Student: A lysine sits in a loop of my target, just ahead of an isoleucine, a proline and a leucine. The target is an Ada metal-binding domain-containing protein from Bacteroidales: MDEKEKIQAILNRDSQYDGVFWYGVKSTGIVCKPSCSAKIPLLKNIELFDNVEDALKNLFKLIYIR

My starting antibody Fv, numbered sequentially along each chain, is: VH: QVQLVQSGAEVKKPGSSVKVSCKASGGSISYDIISWVRQAPGQGLEWMGWIVIKYDAENYAQKFQGRVIITADESSNTAYMELNSLKSEDTAVYYCAKFAYLYDPYGYYTLGDFLDIWGQGTMVTVSS VL: DIVLTQTPLSLPVSLGDQASISCRSSQSLVDSDGDNVLHWYLQKPGQSPKLLIYKASNRASGVPDRFSGSGSGTDFTLKISRVEAEDLGVYFCSQGLQSPRVTFGAGTKLELK

Predicted starting complex, target first:
Amino acid sequence: MDEKEKIQAILNRDSQYDGVFWYGVKSTGIVCKPSCSAKIPLLKNIELFDNVEDALKNLFKLIYIR
Amino acid sequence: QVQLVQSGAEVKKPGSSVKVSCKASGGSISYDIISWVRQAPGQGLEWMGWIVIKYDAENYAQKFQGRVIITADESSNTAYMELNSLKSEDTAVYYCAKFAYLYDPYGYYTLGDFLDIWGQGTMVTVSS
Amino acid sequence: DIVLTQTPLSLPVSLGDQASISCRSSQSLVDSDGDNVLHWYLQKPGQSPKLLIYKASNRASGVPDRFSGSGSGTDFTLKISRVEAEDLGVYFCSQGLQSPRVTFGAGTKLELK
Repeated sequence: MDEKEKIQAILNRDSQYDGVFWYGVKSTGIVCKPSCSAKIPLLKNIELFDNVEDALKNLFKLIYIR
Repeated sequence: QVQLVQSGAEVKKPGSSVKVSCKASGGSISYDIISWVRQAPGQGLEWMGWIVIKYDAENYAQKFQGRVIITADESSNTAYMELNSLKSEDTAVYYCAKFAYLYDPYGYYTLGDFLDIWGQGTMVTVSS
Repeated sequence: DIVLTQTPLSLPVSLGDQASISCRSSQSLVDSDGDNVLHWYLQKPGQSPKLLIYKASNRASGVPDRFSGSGSGTDFTLKISRVEAEDLGVYFCSQGLQSPRVTFGAGTKLELK
């Protein structure tokens, strides 16, 4: 999936892509699947990950920096 | 503060197309979600679709799928809405609008789930 | 699809009256943070809509305190304690639970008797 497709999946909360990629919200340290029902994040604060392990490592580090 | 300025009123024949522009000033809208909403005379508000300019990522309301094309030009800070195969019932004021950012108690900004900045509207009249 | 039903569709008033407008949702509008994602807009004649109330009860910047929003879940109310001439227009409720998709109620026209 390219960035456009991932952003569309996030904003549409498309569960067909759950387990295909994850997104992290840098400001909160939360890792979400595409169908996450959370508030719309500030898009400049999103980071995209193809596997949950990389997402958790990156966002775990951000949480501790708080 | 960002302001959204739309192109001028248009008179169109049935079967033709219209393209309305929405230019932002006072700040970049590259990461914003820009929505298009229309209002027929004396009627309510009807959501048409959205675009994120930075990613050229768009989505359409089912009613308009296949007739509407929402595009953007990041370098000119402008979004566009094109509606094809115009009918008399497409006579409406067309608005662009952007979502607010809200400051939460923990010091983070999130998108506010509502449209706080609206363009002035573009009247499109479709008549034979 | 979430359906928003506004009542009344037309609300004739005299200046200085209290006014009350209802918005009912086909589904709960409570998000995962516990917020009620129901918003109110005012569209004055010849103008674009302007945000009035966000998240059920929060006044937007510059909105007079005679405007108040209340309710939770599926039932929401906008009240105007003393109607002024500048308050005339059409009031729309909107849900943002499915943002960036937006759903609007049909509108309530506040007009002079």

Tutor: That lysine is target K39, and the site also includes the helix carrying K4, I7, Q8 and L11. Every structure and binding change here is a computed prediction, not an observation.

Student: Do heavy-chain Y109->R and light-chain D33->G, K55->R and S99->R make this binder stickier?

Tutor: No, it is predicted to be far less sticky. Originally heavy-chain Y109 rests on target L42 and light-chain S99 hydrogen-bonds to R13. The variant has no reliable placement, though added positive charge near target K39 and R13 may be unwelcome.

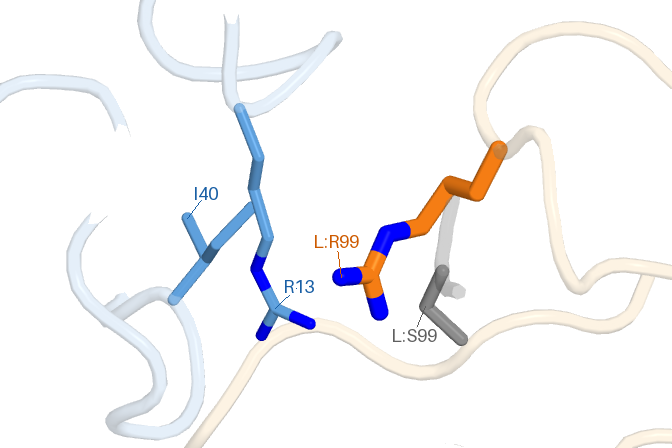
Light-chain S99->R near target R13 and I40, with the old side chain gray, the new orange and target residues blue. In every panel, a dashed line is a polar contact in that particular model; the text follows the consensus of the predictions, so the two can differ.

Student: Where does heavy-chain Y31->L with Y55->E stand against the starting design?

Tutor: Far behind in predicted binding, with no dependable arrangement. Y31 in CDR-H1 lies against target L43 and K44, and Y55 in CDR-H2 against E3 and I7. Losing either ring could hurt, as could placing glutamate beside target E3.

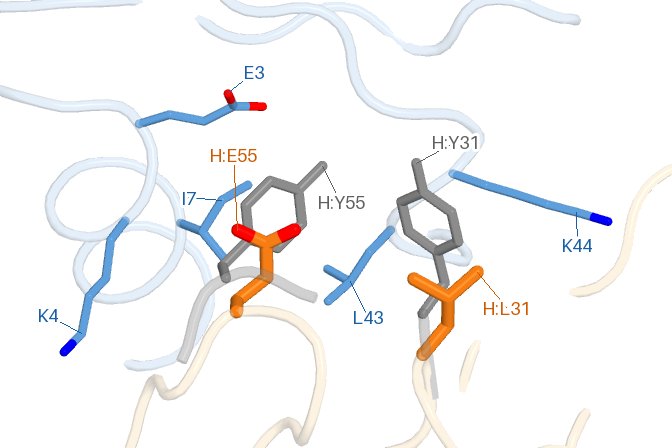
Heavy-chain Y55->E and Y31->L with target E3, I7, L43 and K44.

Student: Does heavy-chain D56->P, Y108->V and Y109->R with light-chain S99->Y outperform the start?

Tutor: No, it is predicted to underperform badly. Light-chain Y99 gains contact with target I40, but heavy-chain V108 loses the tyrosine's hydrogen bond to R66. Some packing on target I7 and L11 goes too, as does heavy-chain E58's salt bridge to K4.

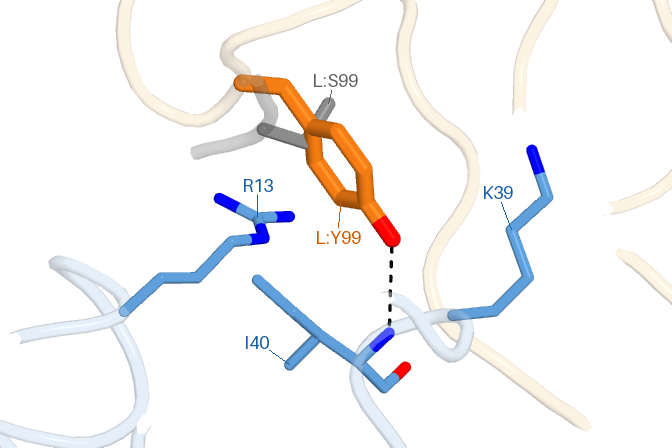
Light-chain S99->Y beside target R13, K39 and I40.

Student: I need something at least as good as the start. Does heavy-chain D56->N, T110->R and L111->D with light-chain L97->I clear that bar?

Tutor: Yes, it roughly matches it in prediction. In CDR-H3, R110 now leans on target K39 despite their like charges, while D111 gives up leucine's packing and backbone hydrogen bond with I40. The contacts don't explain the tie, and the starting design stays.

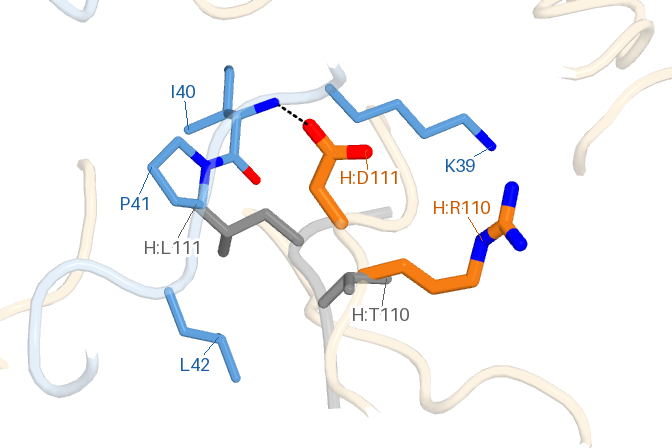
Heavy-chain L111->D and T110->R along target K39 to L42.

Student: With heavy-chain A57->P and light-chain L97->F, would binding get stronger?

Tutor: No, the prediction is much weaker binding, with no settled placement. Heavy-chain A57 nestles against target I7, whereas light-chain L97 has no lasting contact. That makes proline the likelier suspect, but this pair cannot establish it.

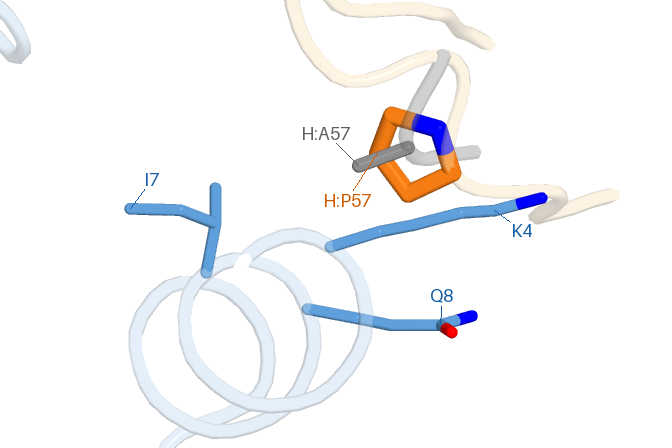
Heavy-chain A57->P by target K4, I7 and Q8.

Student: What would you expect from heavy-chain I33->V, Y106->R, Y109->P and T110->V?

Tutor: Expect stronger binding, probably. P109 keeps the contact with target L42 and adds a backbone hydrogen bond, while V110 packs against K39, which threonine only grazed. V33 loosens from target L11, and R106 merely brushes the surface. Proline may steady CDR-H3, though credit is shared. This becomes the best design so far.

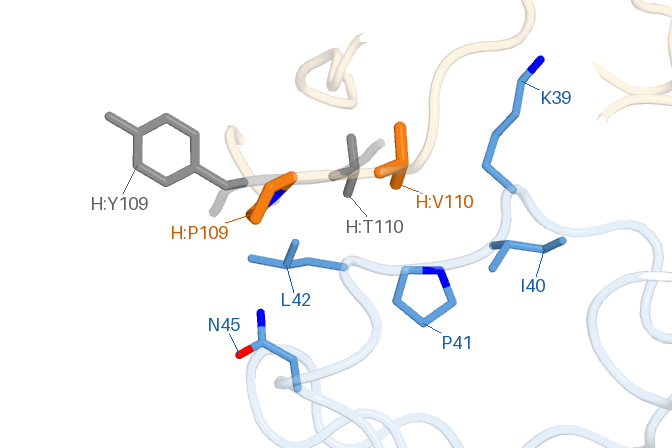
Heavy-chain T110->V and Y109->P along target K39 to L42.

Student: Does adding heavy-chain A57->R make it stickier?

Tutor: No, far less sticky by prediction, and no credible complex emerges. Alanine's methyl sits against target I7, so I infer a snug spot unsuited to a long, charged side chain.

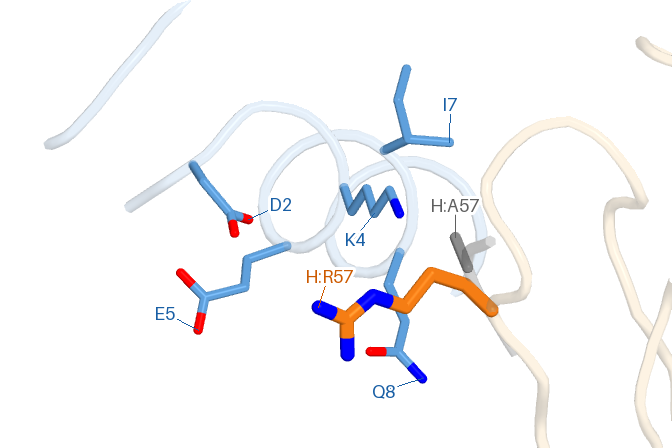
Heavy-chain A57->R near target K4, I7 and Q8.

Student: Where does heavy-chain D56->I, A57->G, R106->K and L111->Y stand against the best design so far?

Tutor: Far behind, as modelled. D56, A57 and L111 engage target K4, I7 and I40 respectively. The variant cannot be placed reliably, so no single replacement takes the blame.

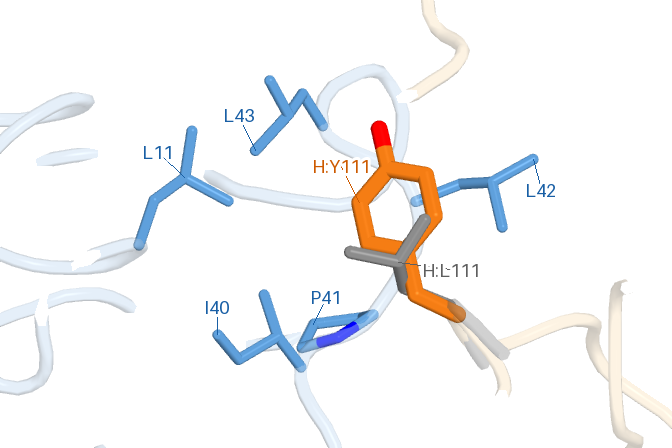
Heavy-chain L111->Y near target L11, I40 and L43.

Student: Does heavy-chain E58->I, N59->Y, Y101->T and L111->F outperform the best design so far?

Tutor: No, it underperforms by a wide predicted margin. T101 and F111 still meet target L42 and I40, and Y59 gains packing on N12. The salt bridge to target K4 passes from heavy-chain E58 to D56, and P109's backbone bond disappears. These shifts don't clearly explain so large a drop.

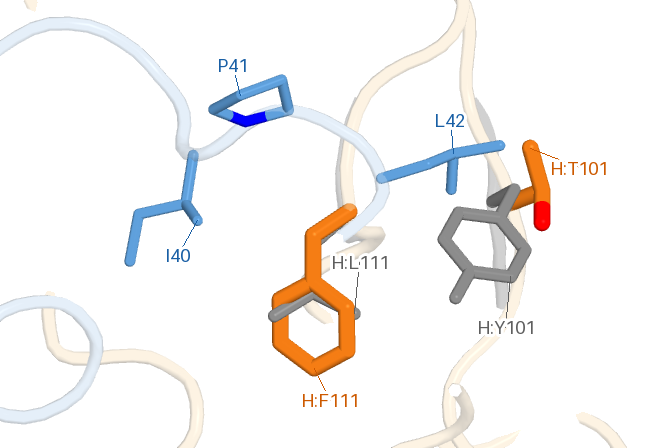
Heavy-chain L111->F and Y101->T beside target I40, P41 and L42.

Student: Is heavy-chain E58->R at least as good as the best design so far?

Tutor: Yes, predicted binding about matches, though it isn't carried forward. Arginine puts like charge beside target K4 but keeps the backbone bond to Q8. Heavy-chain D56 takes over the salt bridge, perhaps compensating. Heavy-chain P109's backbone bond vanishes here too, so that bond seems dispensable.

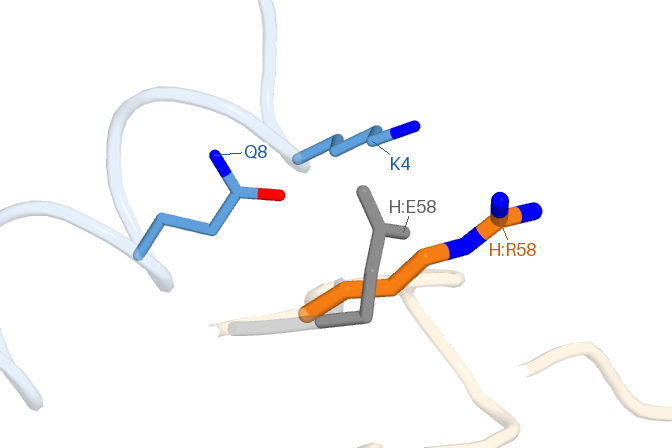
Heavy-chain E58->R with target K4 and Q8.

Student: Would heavy-chain I29->V strengthen binding?

Tutor: Yes, it is computed to get stronger, making this the best design so far. Neither residue touches the target steadily, so contacts offer no explanation. An indirect effect on the shape of CDR-H1 is possible.

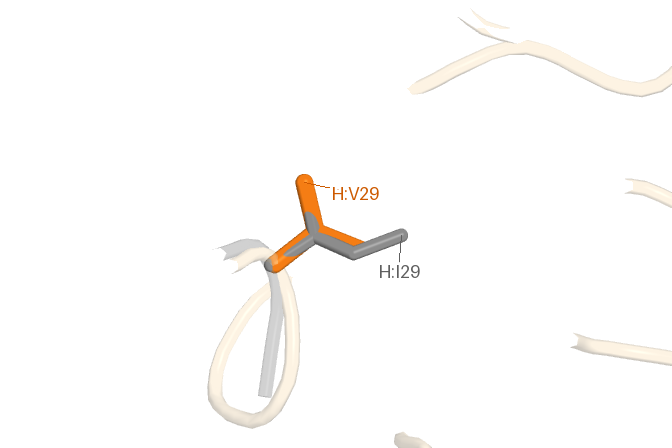
Heavy-chain I29->V, with no target residue close enough to draw.

Student: What would you expect from heavy-chain A57->P alone?

Tutor: Expect much weaker binding, likely, with no trustworthy placement. Proline is therefore damaging without the light-chain replacement. Its ring may distort CDR-H2 or crowd target I7, where alanine fits.

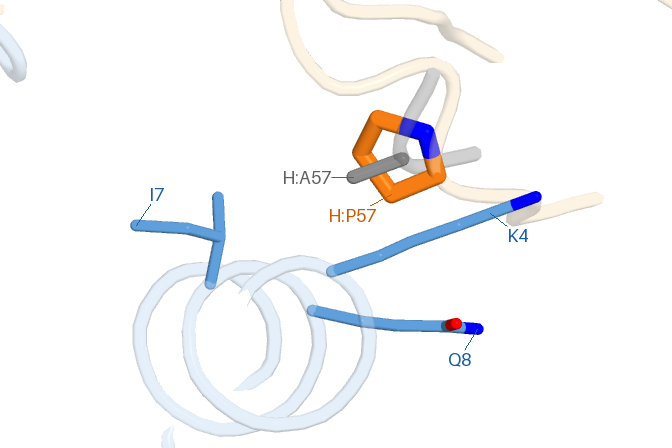
Heavy-chain A57->P facing target K4, I7 and Q8.

Student: Do heavy-chain E58->T and L102->D make it stickier?

Tutor: Yes, predicted stickier, and this is now the best design so far. T58 keeps the backbone bond to target Q8, heavy-chain D56 assumes the K4 salt bridge, and A57 adds packing on Q8. In CDR-H3, D102 only skims target K39, but light-chain D35 now pairs with that lysine. Extra negative charge nearby may help, though neither replacement is isolated.

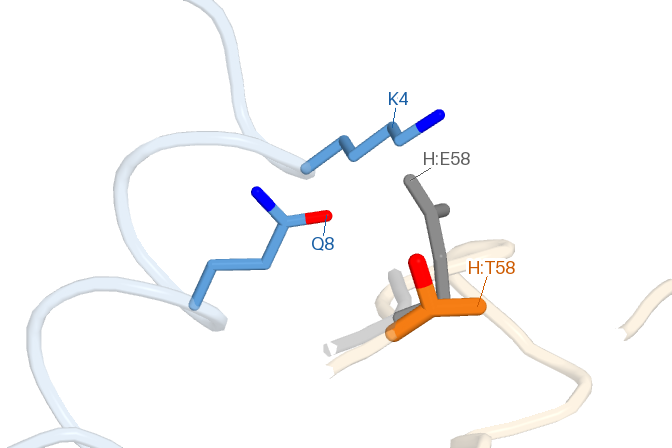
Heavy-chain E58->T beside target K4 and Q8.

Student: Where does heavy-chain L111->F with light-chain P100->W stand against that?

Tutor: Far behind in the prediction. Phenylalanine spreads from target I40 across to L43, and tryptophan reaches I40 as well as L11. Yet heavy-chain W50 leaves target Q8, A57 leaves I7, and light-chain S99 loses its bond to R13. The added bulk may pry the binder out of position.

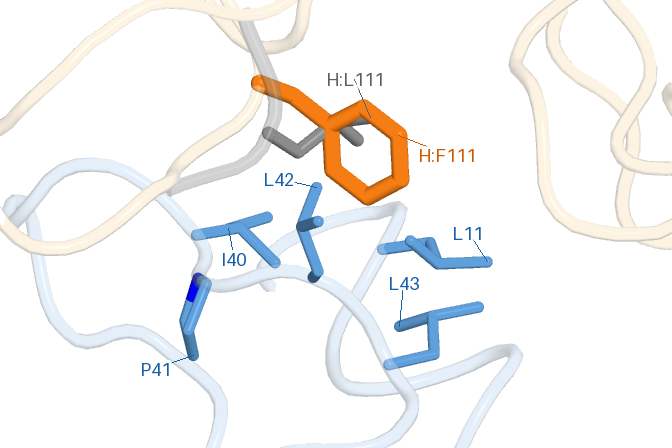
Heavy-chain L111->F among target L11 and I40 to L43.

Student: Does heavy-chain Y31->S with V110->A outperform the best design so far?

Tutor: No, it is modelled to underperform severely. Serine hardly reaches target L43 and loses K44, both of which tyrosine covers. Alanine still meets target K39, but light-chain K55 now brings like charge close. The lost ring is a plausible, unproven cause.

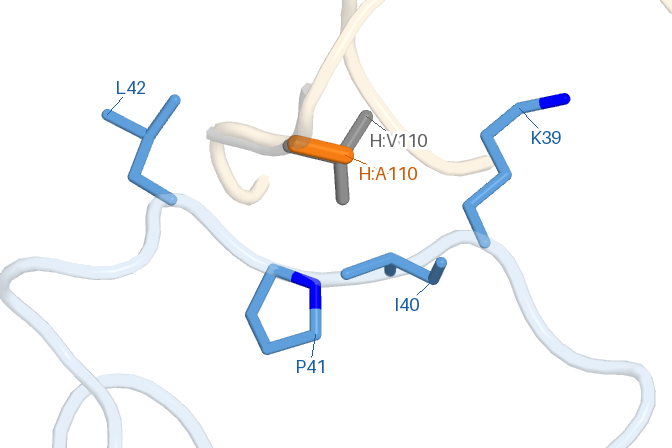
Heavy-chain V110->A beside target K39 and I40.

Student: Does heavy-chain D113->S at least equal the best design so far?

Tutor: Yes, it about matches in predicted binding. Neither residue holds a steady target contact in this background, which fits the tie. The aspartate stays.

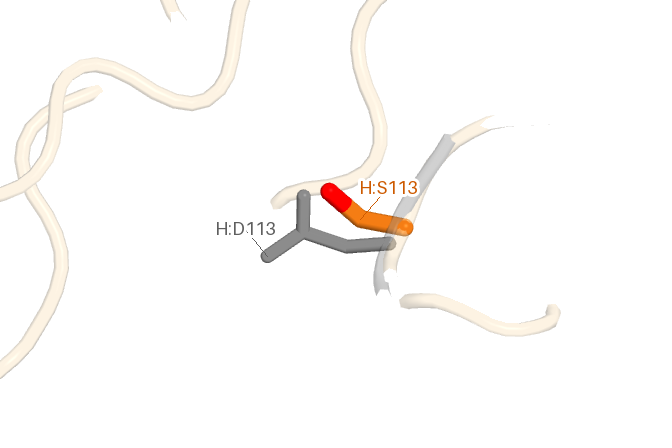
Heavy-chain D113->S, with no target residue near enough to show.

Student: Which design is best overall?

Tutor: The one with heavy-chain I29->V, I33->V, E58->T, L102->D, Y106->R, Y109->P and T110->V, predicted to bind far better than the start: VH: QVQLVQSGAEVKKPGSSVKVSCKASGGSVSYDVISWVRQAPGQGLEWMGWIVIKYDATNYAQKFQGRVIITADESSNTAYMELNSLKSEDTAVYYCAKFAYDYDPRGYPVLGDFLDIWGQGTMVTVSS VL: DIVLTQTPLSLPVSLGDQASISCRSSQSLVDSDGDNVLHWYLQKPGQSPKLLIYKASNRASGVPDRFSGSGSGTDFTLKISRVEAEDLGVYFCSQGLQSPRVTFGAGTKLELK

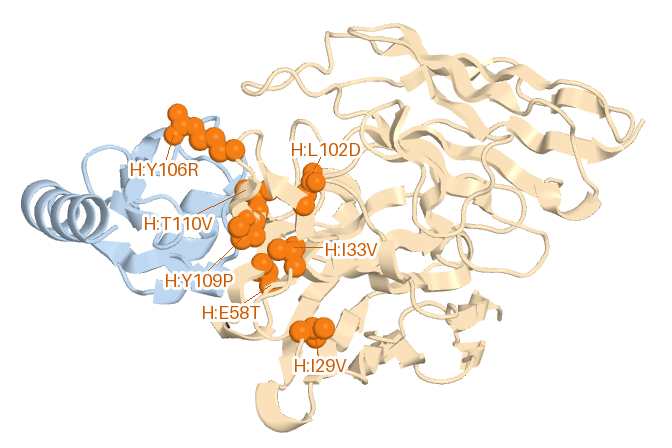
The final complex, target pale blue and binder pale orange, with changed side chains as orange spheres.

Student: What does this target want from a binder?

Tutor: The predictions favor acidic partners for its lysines: heavy-chain D56 for target K4, and light-chain D31, D33 and D35 for K39.

Against the target's helix, they favor small heavy-chain A57 between aromatic W50 and Y55, with light-chain P100 on target L11. Heavy-chain 58 bonds through its backbone and tolerates varied side chains.

Along target K39 to K44, the favored design uses compact, nonpolar heavy-chain P109, V110 and L111, flanked by tyrosines Y31 and Y101. Heavy-chain Y108 hydrogen-bonds to target R66.

Avoid proline or arginine at heavy-chain 57. Be wary of removing those tyrosines or putting an aromatic ring at heavy-chain 111, although that evidence comes only from combined replacements.